Shaping a nanobody against a Chloroflexota tetraphosphatase

The target was a symmetrical bis(5'-nucleosyl)-tetraphosphatase from a Chloroflexota bacterium, possibly one domain of the full protein.

Target sequence: MSELLKKLNEYLNGLPIQLQDHLHRTAKLGRELSILHEVNEEKVFVSCIAHDIAKKLNNDEILEESIQNKLTISFEEEKSPILMHGPLAAFWLRKKFKCKDQEIIDSVFFHTTGRPYMSQIEKVVFLADKVEPQKVESNPDLLEVLDVCQSDLDLAIFKYLEMKIRQLLNQGVIIHPLAIEARNFYMK

The binder was a nanobody of 123 residues, numbered sequentially along the chain and not by an antibody scheme.

Starting sequence: QVQLQESGGGLVQAGGSLRVSCAASGRDLGRYAVAWFRQAPGKEREFLAAMGWNRRTYYGDSVRGRFTISRDYAKNSVDLQLDGLRPEDTAVYYCAAQEFPPDDLKASSFDYWGQGTQVTVSS

Here is the predicted structure of the unmutated complex.
């Protein structure tokens, strides 16, 4: 674990500073939520640090890298390649950083859309990415999600996905099927 | 390392149905592509159906409309419902998985395989 985090920290130094700051804010919130919900804080922290490492690449580069490594790209992902940054980051964790921890890899892989039956680590990483302080500052409606995630991860996930799907519909932007399935799964 | 286990095979009369299941021991298959193949004696492995991490399903031409792939979230399994079975469907049915889904669905594209389950359809 410490060797993986050391390699990741060295890699982060080469990223744009705004991306570095996002990863650190996400990791800080992730650790706080992991303590609150009694989830493995080291795995959450590492996953949060790693979750957006493929965002160094622009959309065209993400698509090219995914195709070159023979990763399946759906219609939705072809139309919006940024949707592959989670899967690509997870692939890099496995192949470049030699991560063998399935929970860390799953948390990075599914962090953008969520999925049905997320692990506790996945839920914390998902939420920490969506409601870290800069995200809430930019969109105060997220404050309700941040408040709910202190006590109910599943409800927070549902509330976030409801808001996000409504936003995407209003913008006329493609919606990944897994986001819809996750929203339906966490619906009470 | 993923270890796959098929179950649900057996003997059935023509026109009948079976459900075969593919489960990984202690491992979530959520980001894996999971596929079903079959192999009759003296023939090559034939692709039947697949499901990717993105929930898209794919079917071989010979089984389209008769076989249905699905995921059982509670059991962490990927199942293949076999309907309208014919004697020519007699084969060993294999589950295969690939951690990062491949760009094609040939048997050579899958790294992990179960040991297979026999399906026998009598006339």
């Amino acid at each position: 674990m410490s060797e993986l985090l050391k390699k990741l920290n060295e890699y982060l130094n080469g990223l744009p500073i705004q991306l570095q700051d996002h990863l650190h804010r996400t990791a800080k919130l992730g650790r706080e939520l992991s303590i609150l919900h009694e989830v493995n804080e080291e795995k959450v922290f590492v996953s949060c640090i790693a979750h957006d490492i493929a965002k160094k690449l622009n959309n065209d580069e993400i698509l090219e890298e995914s195709i070159q490594n023979k990763l399946t790209i759906s219609f939705e992902e072809e139309k919006s390649p940024i949707l592959m940054h989670g899967p690509l980051a997870a692939f890099w964790l496995r192949k470049k950083f030699k991560c063998k921890d399935q929970e860390i890899i799953d948390s990075v892989f599914f962090h953008t859309t969520g999925r049905p039956y997320m692990s506790q680590i996945e839920k914390v990483v998902f939420l920490a990415d969506k409601v870290e302080p800069q995200k809430v500052e930019s969109n105060p409606d997220l404050l309700e999600v941040l408040d709910v995630c202190q006590s109910d991860l599943d409800l927070a996930i549902f509330k976030y996905l409801e808001m996000k799907i409504r936003q995407l519909l209003n913008q006329g932007v493609i919606i990944h099927p897994l986001a819809i399935e996750a929203r339906n799964f966490y619906m009470k | 390392q993923v270890q796959l286990q098929e179950s649900g095979g057996g003997l059935v009369q023509a026109g009948g149905s079976l459900r075969v299941s593919c489960a990984a021991s202690g491992r979530d298959l959520g980001r894996y592509a999971v596929a079903w193949f079959r192999q009759a004696p003296g023939k090559e492995r034939e692709f039947l159906a697949a499901m990717g991490w993105n929930r898209r399903t794919y079917y071989g031409d010979s089984v389209r409309g008769r076989f249905t792939i699905s995921r059982d979230y509670a059991k962490n399994s990927v199942d293949l419902q076999l309907d309208g079975l014919r004697p020519e469907d007699t084969a060993v049915y294999y589950c295969a998985a690939q951690e990062f889904p491949p760009d094609d669905l040939k048997a050579s594209s899958f790294d992990y395989w179960g040991q297979g389950t026999q399906v026998t359809v009598s006339s």

The site on the target combined an exposed loop, Lys70 to Ser74, with a hydrophobic patch on helices that included Ala90, Phe91, Ile105 and Phe109. Around these lay the charged residues Glu77, Arg94, Asp106, Arg115 and Glu181. Every structure and binding effect described here was computed, and none was measured. Each trial made its swaps in the best design so far, called the parent sequence, and was compared with it.

Trial 1 combined Arg31Ile and Tyr32Arg in CDR1 with Pro102Thr in CDR3. Arg31 had formed a salt bridge with target Asp106 and lain against target Ile105, Phe109 and Phe110. Tyr32 had grazed target Gln102, and Pro102's backbone had hydrogen-bonded to target Thr72. The variant ranked lower and could not be placed reliably. Arginine offers both a long nonpolar stem and a charged tip, and losing that pairing at position 31 may have mattered.

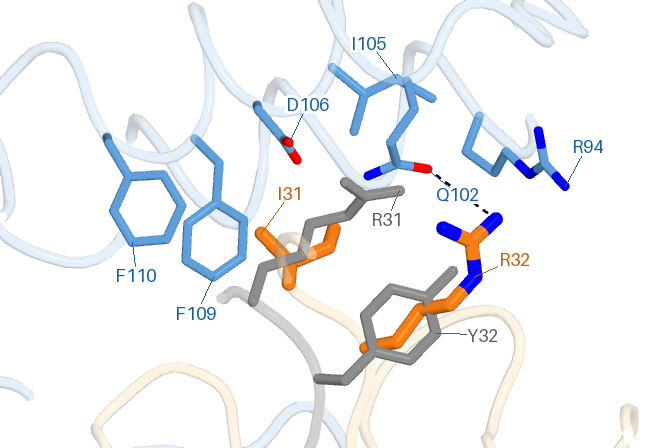
Arg31Ile and Tyr32Arg near target Gln102, Asp106 and Phe109, with old side chains gray, new ones orange and target residues blue. These views use one predicted model apiece and draw its polar contacts as dashes; a bond that most other predictions lack is treated as absent in the text.

Trial 2 made Glu99Asp, Phe100Leu and Pro102Gln, all in CDR3. Glu99 had paired with target Arg94, Phe100 had nestled against target Ala90, Phe91 and Phe109, and Pro102 had met target Thr72. Predicted affinity was far lower, with no dependable binding geometry. Leucine perhaps filled the hydrophobic patch less well than a ring.

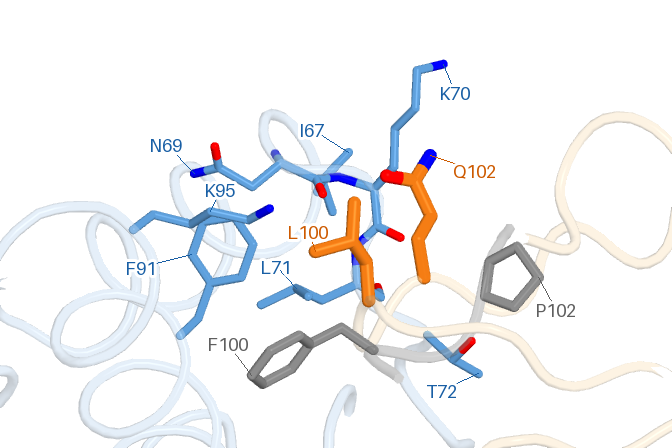
Phe100Leu and Pro102Gln, overlaid on the parent's pose, near target Leu71, Thr72 and Phe91.

In trial 3, Arg27Thr, Arg31Lys and Glu99Arg replaced residues that had contacted target Gln102, Asp106 and Arg94, respectively. This design ranked far lower, and its position was uncertain. One plausible cause was that Arg99 put a positive charge where an acid had faced target Arg94.

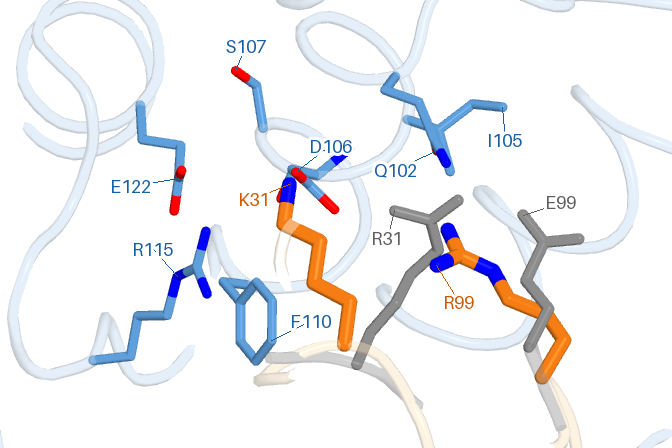
Arg31Lys and Glu99Arg, overlaid on the parent's pose, near target Gln102, Asp106 and Phe110.

Trial 4 paired Asp28Arg in CDR1 with Trp53Tyr in CDR2. Asp28 had bridged to target Arg115 while sitting near the like-charged target Asp106 and Glu122. Trp53 had covered target Glu77, Pro87, Phe109, His176 and Leu178. Predicted affinity was lower. No trustworthy model of the complex emerged, so the cause stayed unclear.

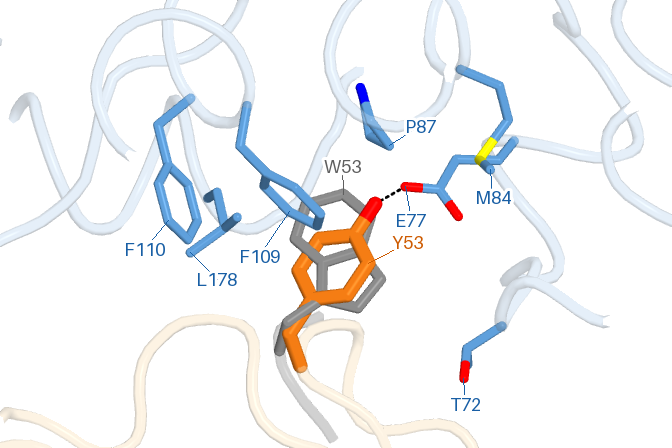
Trp53Tyr among target Glu77, Pro87, Phe109 and Leu178.

Trial 5 made Gly52Ala and Arg56Lys in CDR2. Gly52 had lacked a steady contact, and Arg56 had formed a salt bridge with target Glu76. The variant ranked higher and became the parent sequence. Both new side chains rested on target Thr72, Lys56 hydrogen-bonded to the backbone of target Ile73, and binder Asn54 gained a bond to the backbone of target Thr72. A closer fit of CDR2 to this loop apparently outweighed losing the salt bridge and binder Pro101's bonds to target Thr72.

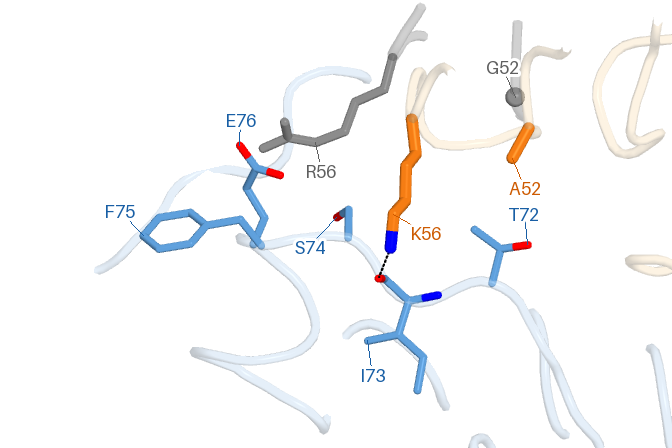
Arg56Lys and Gly52Ala beside target Thr72, Ile73 and Glu76.

Trial 6 introduced Asp28Asn, Asn54Arg and Asp103Lys. The two aspartates had paired with target Arg115 and Lys70, while Asn54 had hydrogen-bonded to target Thr72 and Glu77. Predicted affinity was far lower, and no clear pose was found. Arginine may have been too long for the space Asn54 occupied, and Lys103 may have repelled target Lys70.

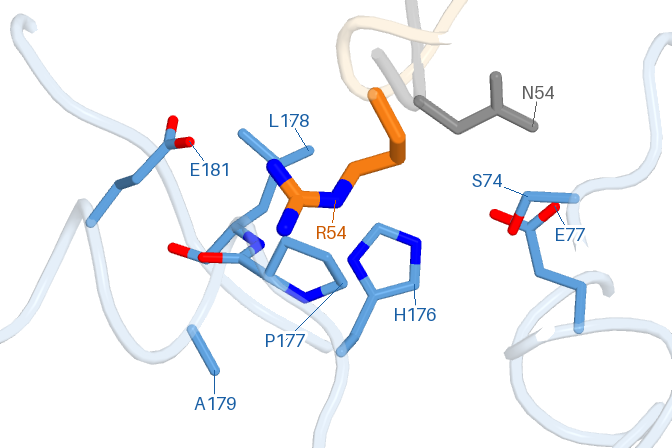
Asn54Arg, overlaid on the parent's pose, near target Ser74, Glu77 and His176.

Trial 7 joined Arg31Pro to Trp53Tyr, changing the partner of target Asp106 and the ring over target Pro87 and Leu178. It ranked far lower, without a reliable placement. Proline could supply neither the reach nor the charge of arginine, and might also have distorted CDR1.

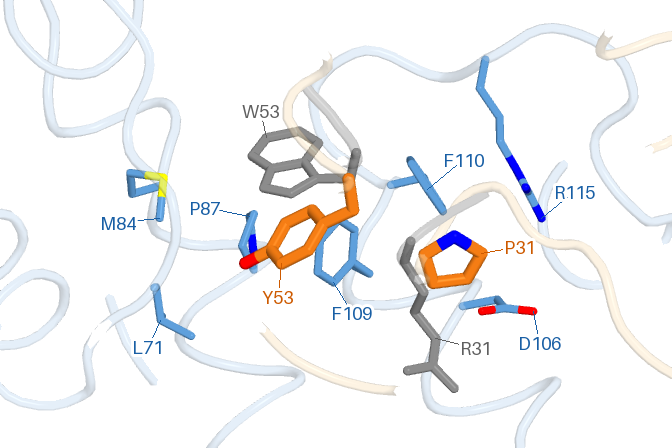
Trp53Tyr and Arg31Pro, overlaid on the parent's pose, near target Pro87, Asp106 and Phe109.

Trial 8 made Tyr58Trp in CDR2, along with Glu99Asp and Asp103Thr. Tyr58 had only brushed target Thr72, Glu99 had bonded to target Arg94 and Gln102, and Asp103 had paired with target Lys70. Predicted affinity was higher, and all three swaps were carried forward. Trp58 lay against target Thr72, Asp99 kept the bridge to target Arg94, and Thr103 made only faint contact. Binder Phe100 also reached target Ile105. The added nonpolar contact may explain the gain, and Asp99's presence here pointed suspicion in trial 2 toward the other swaps.

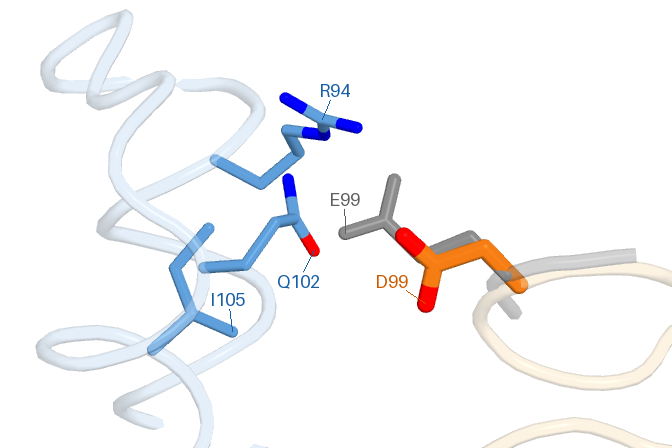
Glu99Asp beside target Arg94, Gln102 and Ile105.

Trial 9 combined Asp28Arg, Trp53Tyr and Thr103Val. Asp28 still bridged to target Arg115 near target Asp106, Trp53 still spread from target Glu77 to Leu178, and Thr103 skimmed target Lys70 and Leu71. The design ranked higher and became the parent sequence. Arg28 leaned on target Tyr117, and Tyr53 hydrogen-bonded to target Glu77 while retaining target Phe109 and Leu178. Val103 made little contact, but binder Pro102 now met target Lys70. Since the first two swaps had ranked lower in trial 4, their value probably depended on the intervening changes or on Val103.

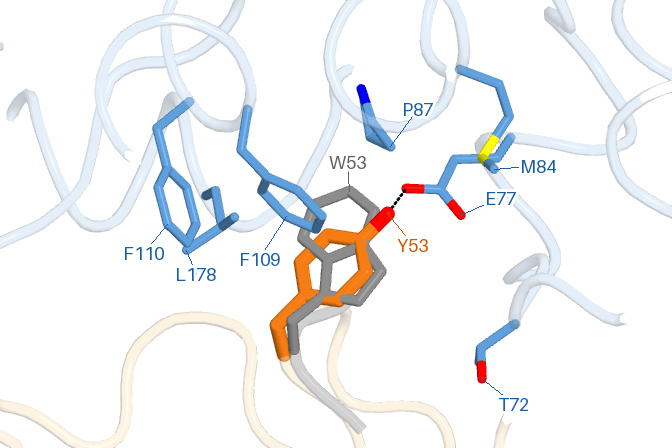
Trp53Tyr with target Glu77, Phe109 and Leu178.

Trial 10 tested Arg31Leu, Ala52Gln and Phe100Leu. Arg31 and Phe100 had shared target Ile105 and Phe109, and Ala52 had sat against target Thr72. Predicted affinity was far lower, and the pose was unresolved. The leucines kept nonpolar character but gave up a salt bridge and an aromatic face, while glutamine may have crowded the target loop.

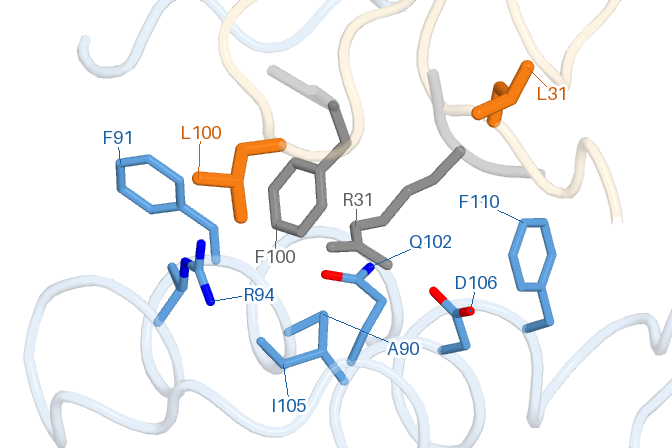
Phe100Leu and Arg31Leu near target Phe91, Ile105 and Asp106.

In trial 11, Arg31Tyr and Lys56Val replaced the partners of target Asp106 and the target Ile73 backbone. The result ranked lower. Tyr31 merely grazed target Arg115, and Val56 touched target Thr72 and Ser74 without a hydrogen bond. Binder Asp99 lost target Arg94 and binder Phe100 lost target Phe109, despite some new contacts elsewhere. This suggested that Arg31 helped hold its neighbors in place.

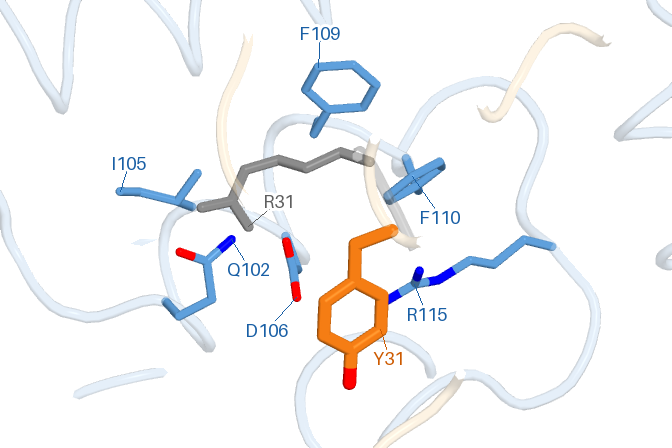
Arg31Tyr near target Asp106, Phe109 and Arg115.

Trial 12 made Arg28Ile, Asn54His and Pro101Leu, whose old residues had touched target Tyr117, Glu77 and Leu71, respectively. Predicted affinity was far lower. Ile28 found no steady partner, Leu101 met target Thr72, and His54 kept only target Ser74. Asn54's hydrogen bonds vanished, as did Lys56's bond to target Ile73, so a loosened CDR2 was a likely contributor.

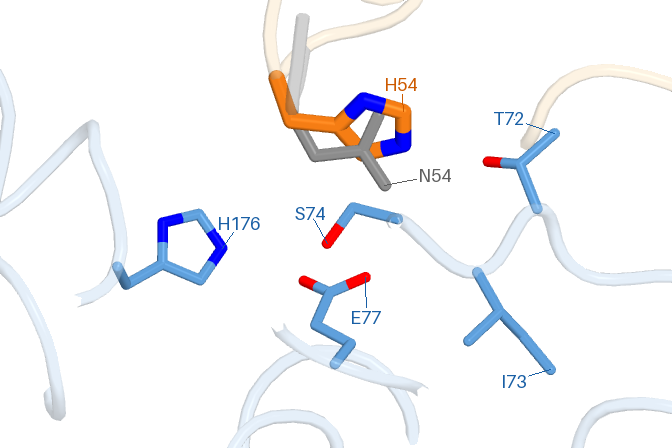
Asn54His beside target Thr72, Ser74 and Glu77.

Trial 13 brought together Arg28Ala, Asn54Lys and Phe100Met. These positions had contacted target Tyr117, Glu77 and the hydrophobic patch, respectively. The variant ranked far lower and could not be located with confidence. Flexible lysine and methionine may have been poor substitutes for a short amide and a rigid ring.

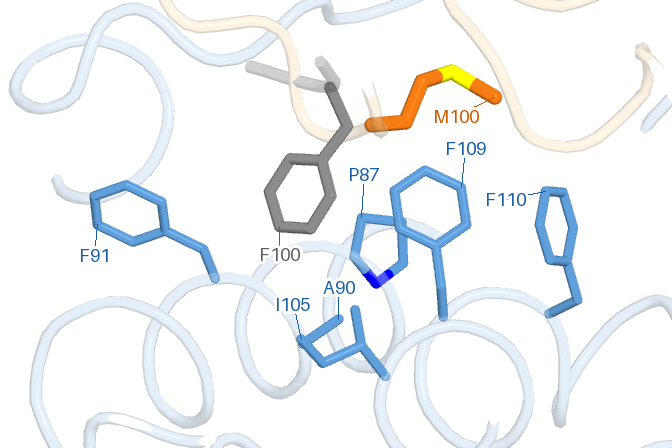
Phe100Met among target Ala90, Phe91, Ile105 and Phe109.

Trial 14 made Gly30Lys in CDR1, with Asp99Ser and Val103Ile. Gly30 had lain just within reach of target Phe110 and Arg115, Asp99 had paired with target Arg94, and Val103 had brushed target Lys70 and Thr72. Predicted affinity was far lower, with no convincing complex. Serine removed the acid facing target Arg94, and Lys30 may have brought unwelcome bulk and charge near target Arg115.

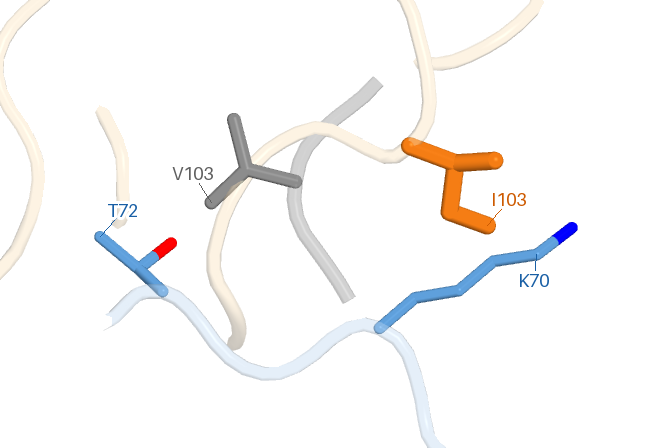
Val103Ile, overlaid on the parent's pose, near target Lys70 and Thr72.

Trial 15 altered two rings through Tyr53Leu and Phe100Tyr. Tyr53 had hydrogen-bonded to target Glu77, and both rings had touched target Phe109. The pair ranked far lower and left the pose in doubt. It plausibly removed a hydroxyl where the target offered a partner and added one where the surface was nonpolar.

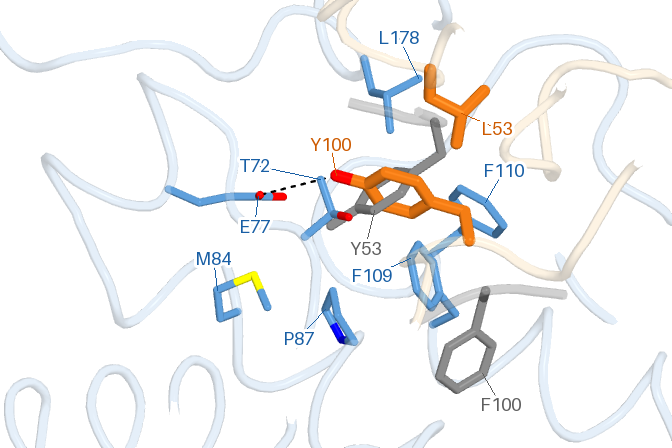
Phe100Tyr and Tyr53Leu near target Glu77, Pro87 and Phe109.

Trial 16 combined Arg27Val, Arg55Lys and Val103Tyr. Arg27 had bonded to target Gln102 and Asp106, Arg55 had touched target Pro177 and bridged to target Glu181, and Val103 had made only light contact. Predicted affinity was far lower. Lys55 kept its bridge but left target Pro177, Tyr103 met target Thr72, and Val27 had no steady partner. Losing Arg27's polar contacts was the most visible cost, though it was not tested alone.

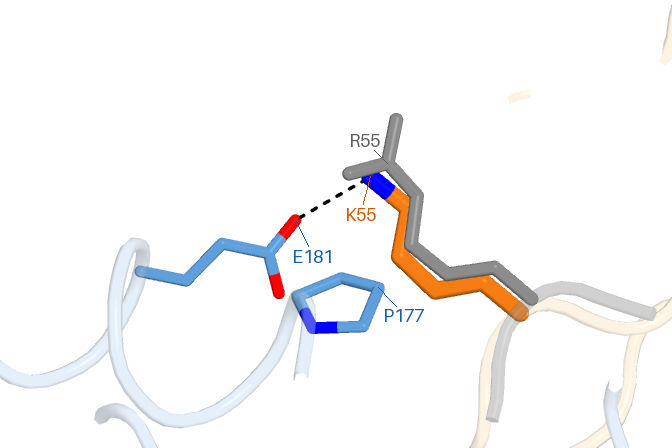
Arg55Lys beside target Pro177 and Glu181.

Trial 17 made the single swap Pro102Ile, where proline had rested against target Lys70. It ranked higher and became the parent sequence. Ile102 kept that contact and added a backbone hydrogen bond to target Thr72. On either side, binder Pro101 and Val103 formed backbone-to-backbone bonds with target Thr72 and Lys70. Isoleucine probably let CDR3 align with the target loop while preserving nonpolar contact. The threonine and glutamine tried here earlier were more polar and had come with other swaps.

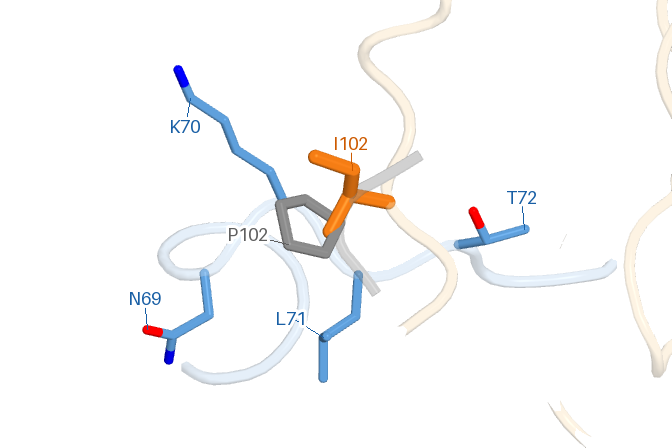
Pro102Ile along target Asn69, Lys70, Leu71 and Thr72.

Trial 18 made Lys56Asn, Trp58Tyr and Val103Asp. Lys56 had bonded to target Ile73, Trp58 had covered target Thr72, and Val103 had paired backbones with target Lys70. Predicted affinity was far lower. Asn56 preserved its hydrogen bond, but Tyr58 scarcely reached target Thr72. Asp103 gained a salt bridge with target Lys70 while losing the backbone pairing, and binder Ile102 lost its bond to target Thr72. Close fit along this loop seemed to be worth more than a charge pair.

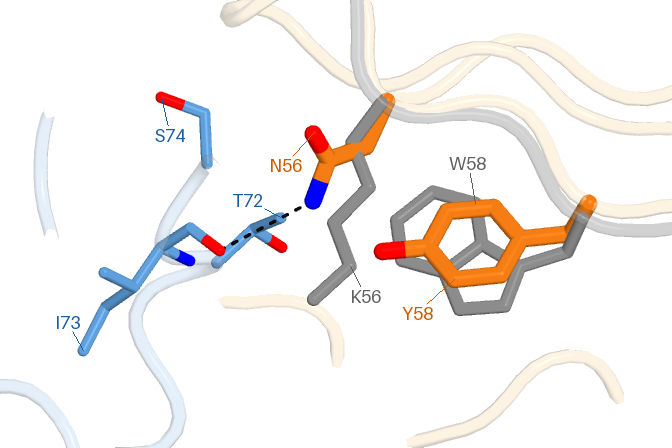
Lys56Asn and Trp58Tyr beside target Thr72, Ile73 and Ser74.

The best design was the one from trial 17, which ranked far higher than the start and had a confidently modelled interface. It carried Asp28Arg, Gly52Ala, Trp53Tyr, Arg56Lys, Tyr58Trp, Glu99Asp, Pro102Ile and Asp103Val.

Final sequence: QVQLQESGGGLVQAGGSLRVSCAASGRRLGRYAVAWFRQAPGKEREFLAAMAYNRKTWYGDSVRGRFTISRDYAKNSVDLQLDGLRPEDTAVYYCAAQDFPIVDLKASSFDYWGQGTQVTVSS

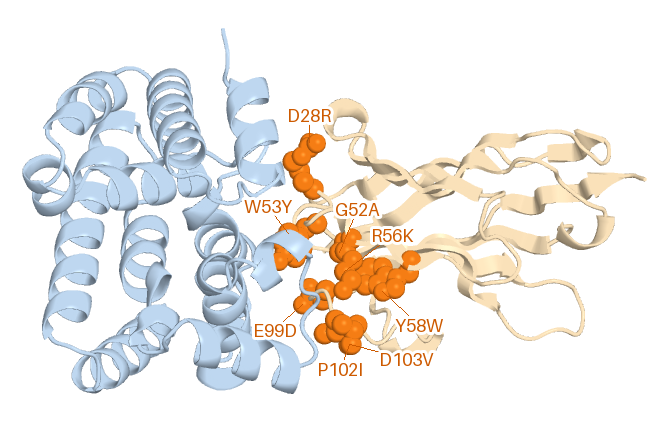
The final complex, with the target pale blue, the binder pale orange and side chains that differ from the start as orange spheres.

The predictions favored a binder that held both the target's hydrophobic patch and its Lys70 to Ser74 loop. On the patch, they favored phenylalanine at binder position 100 and arginine at 31, whose tip also reached target Asp106. Along the loop, they favored a small residue at 52, asparagine at 54, lysine at 56, tryptophan at 58, and nonpolar residues at 102 and 103 that allowed backbone pairing. Around the edge, the best design set Arg27 against target Asp106, Arg28 against target Tyr117, Tyr53 against target Glu77, Arg55 and framework Tyr73 against target Glu181, and an acid at 99 against target Arg94.

Every variant that replaced Arg31, Asn54 or Phe100, or removed the acid at 99, ranked lower, so the predictions argued against those changes and against trading backbone pairing for a salt bridge. Only Pro102Ile was tested alone, however, and the other preferences remained inferences from swaps made together.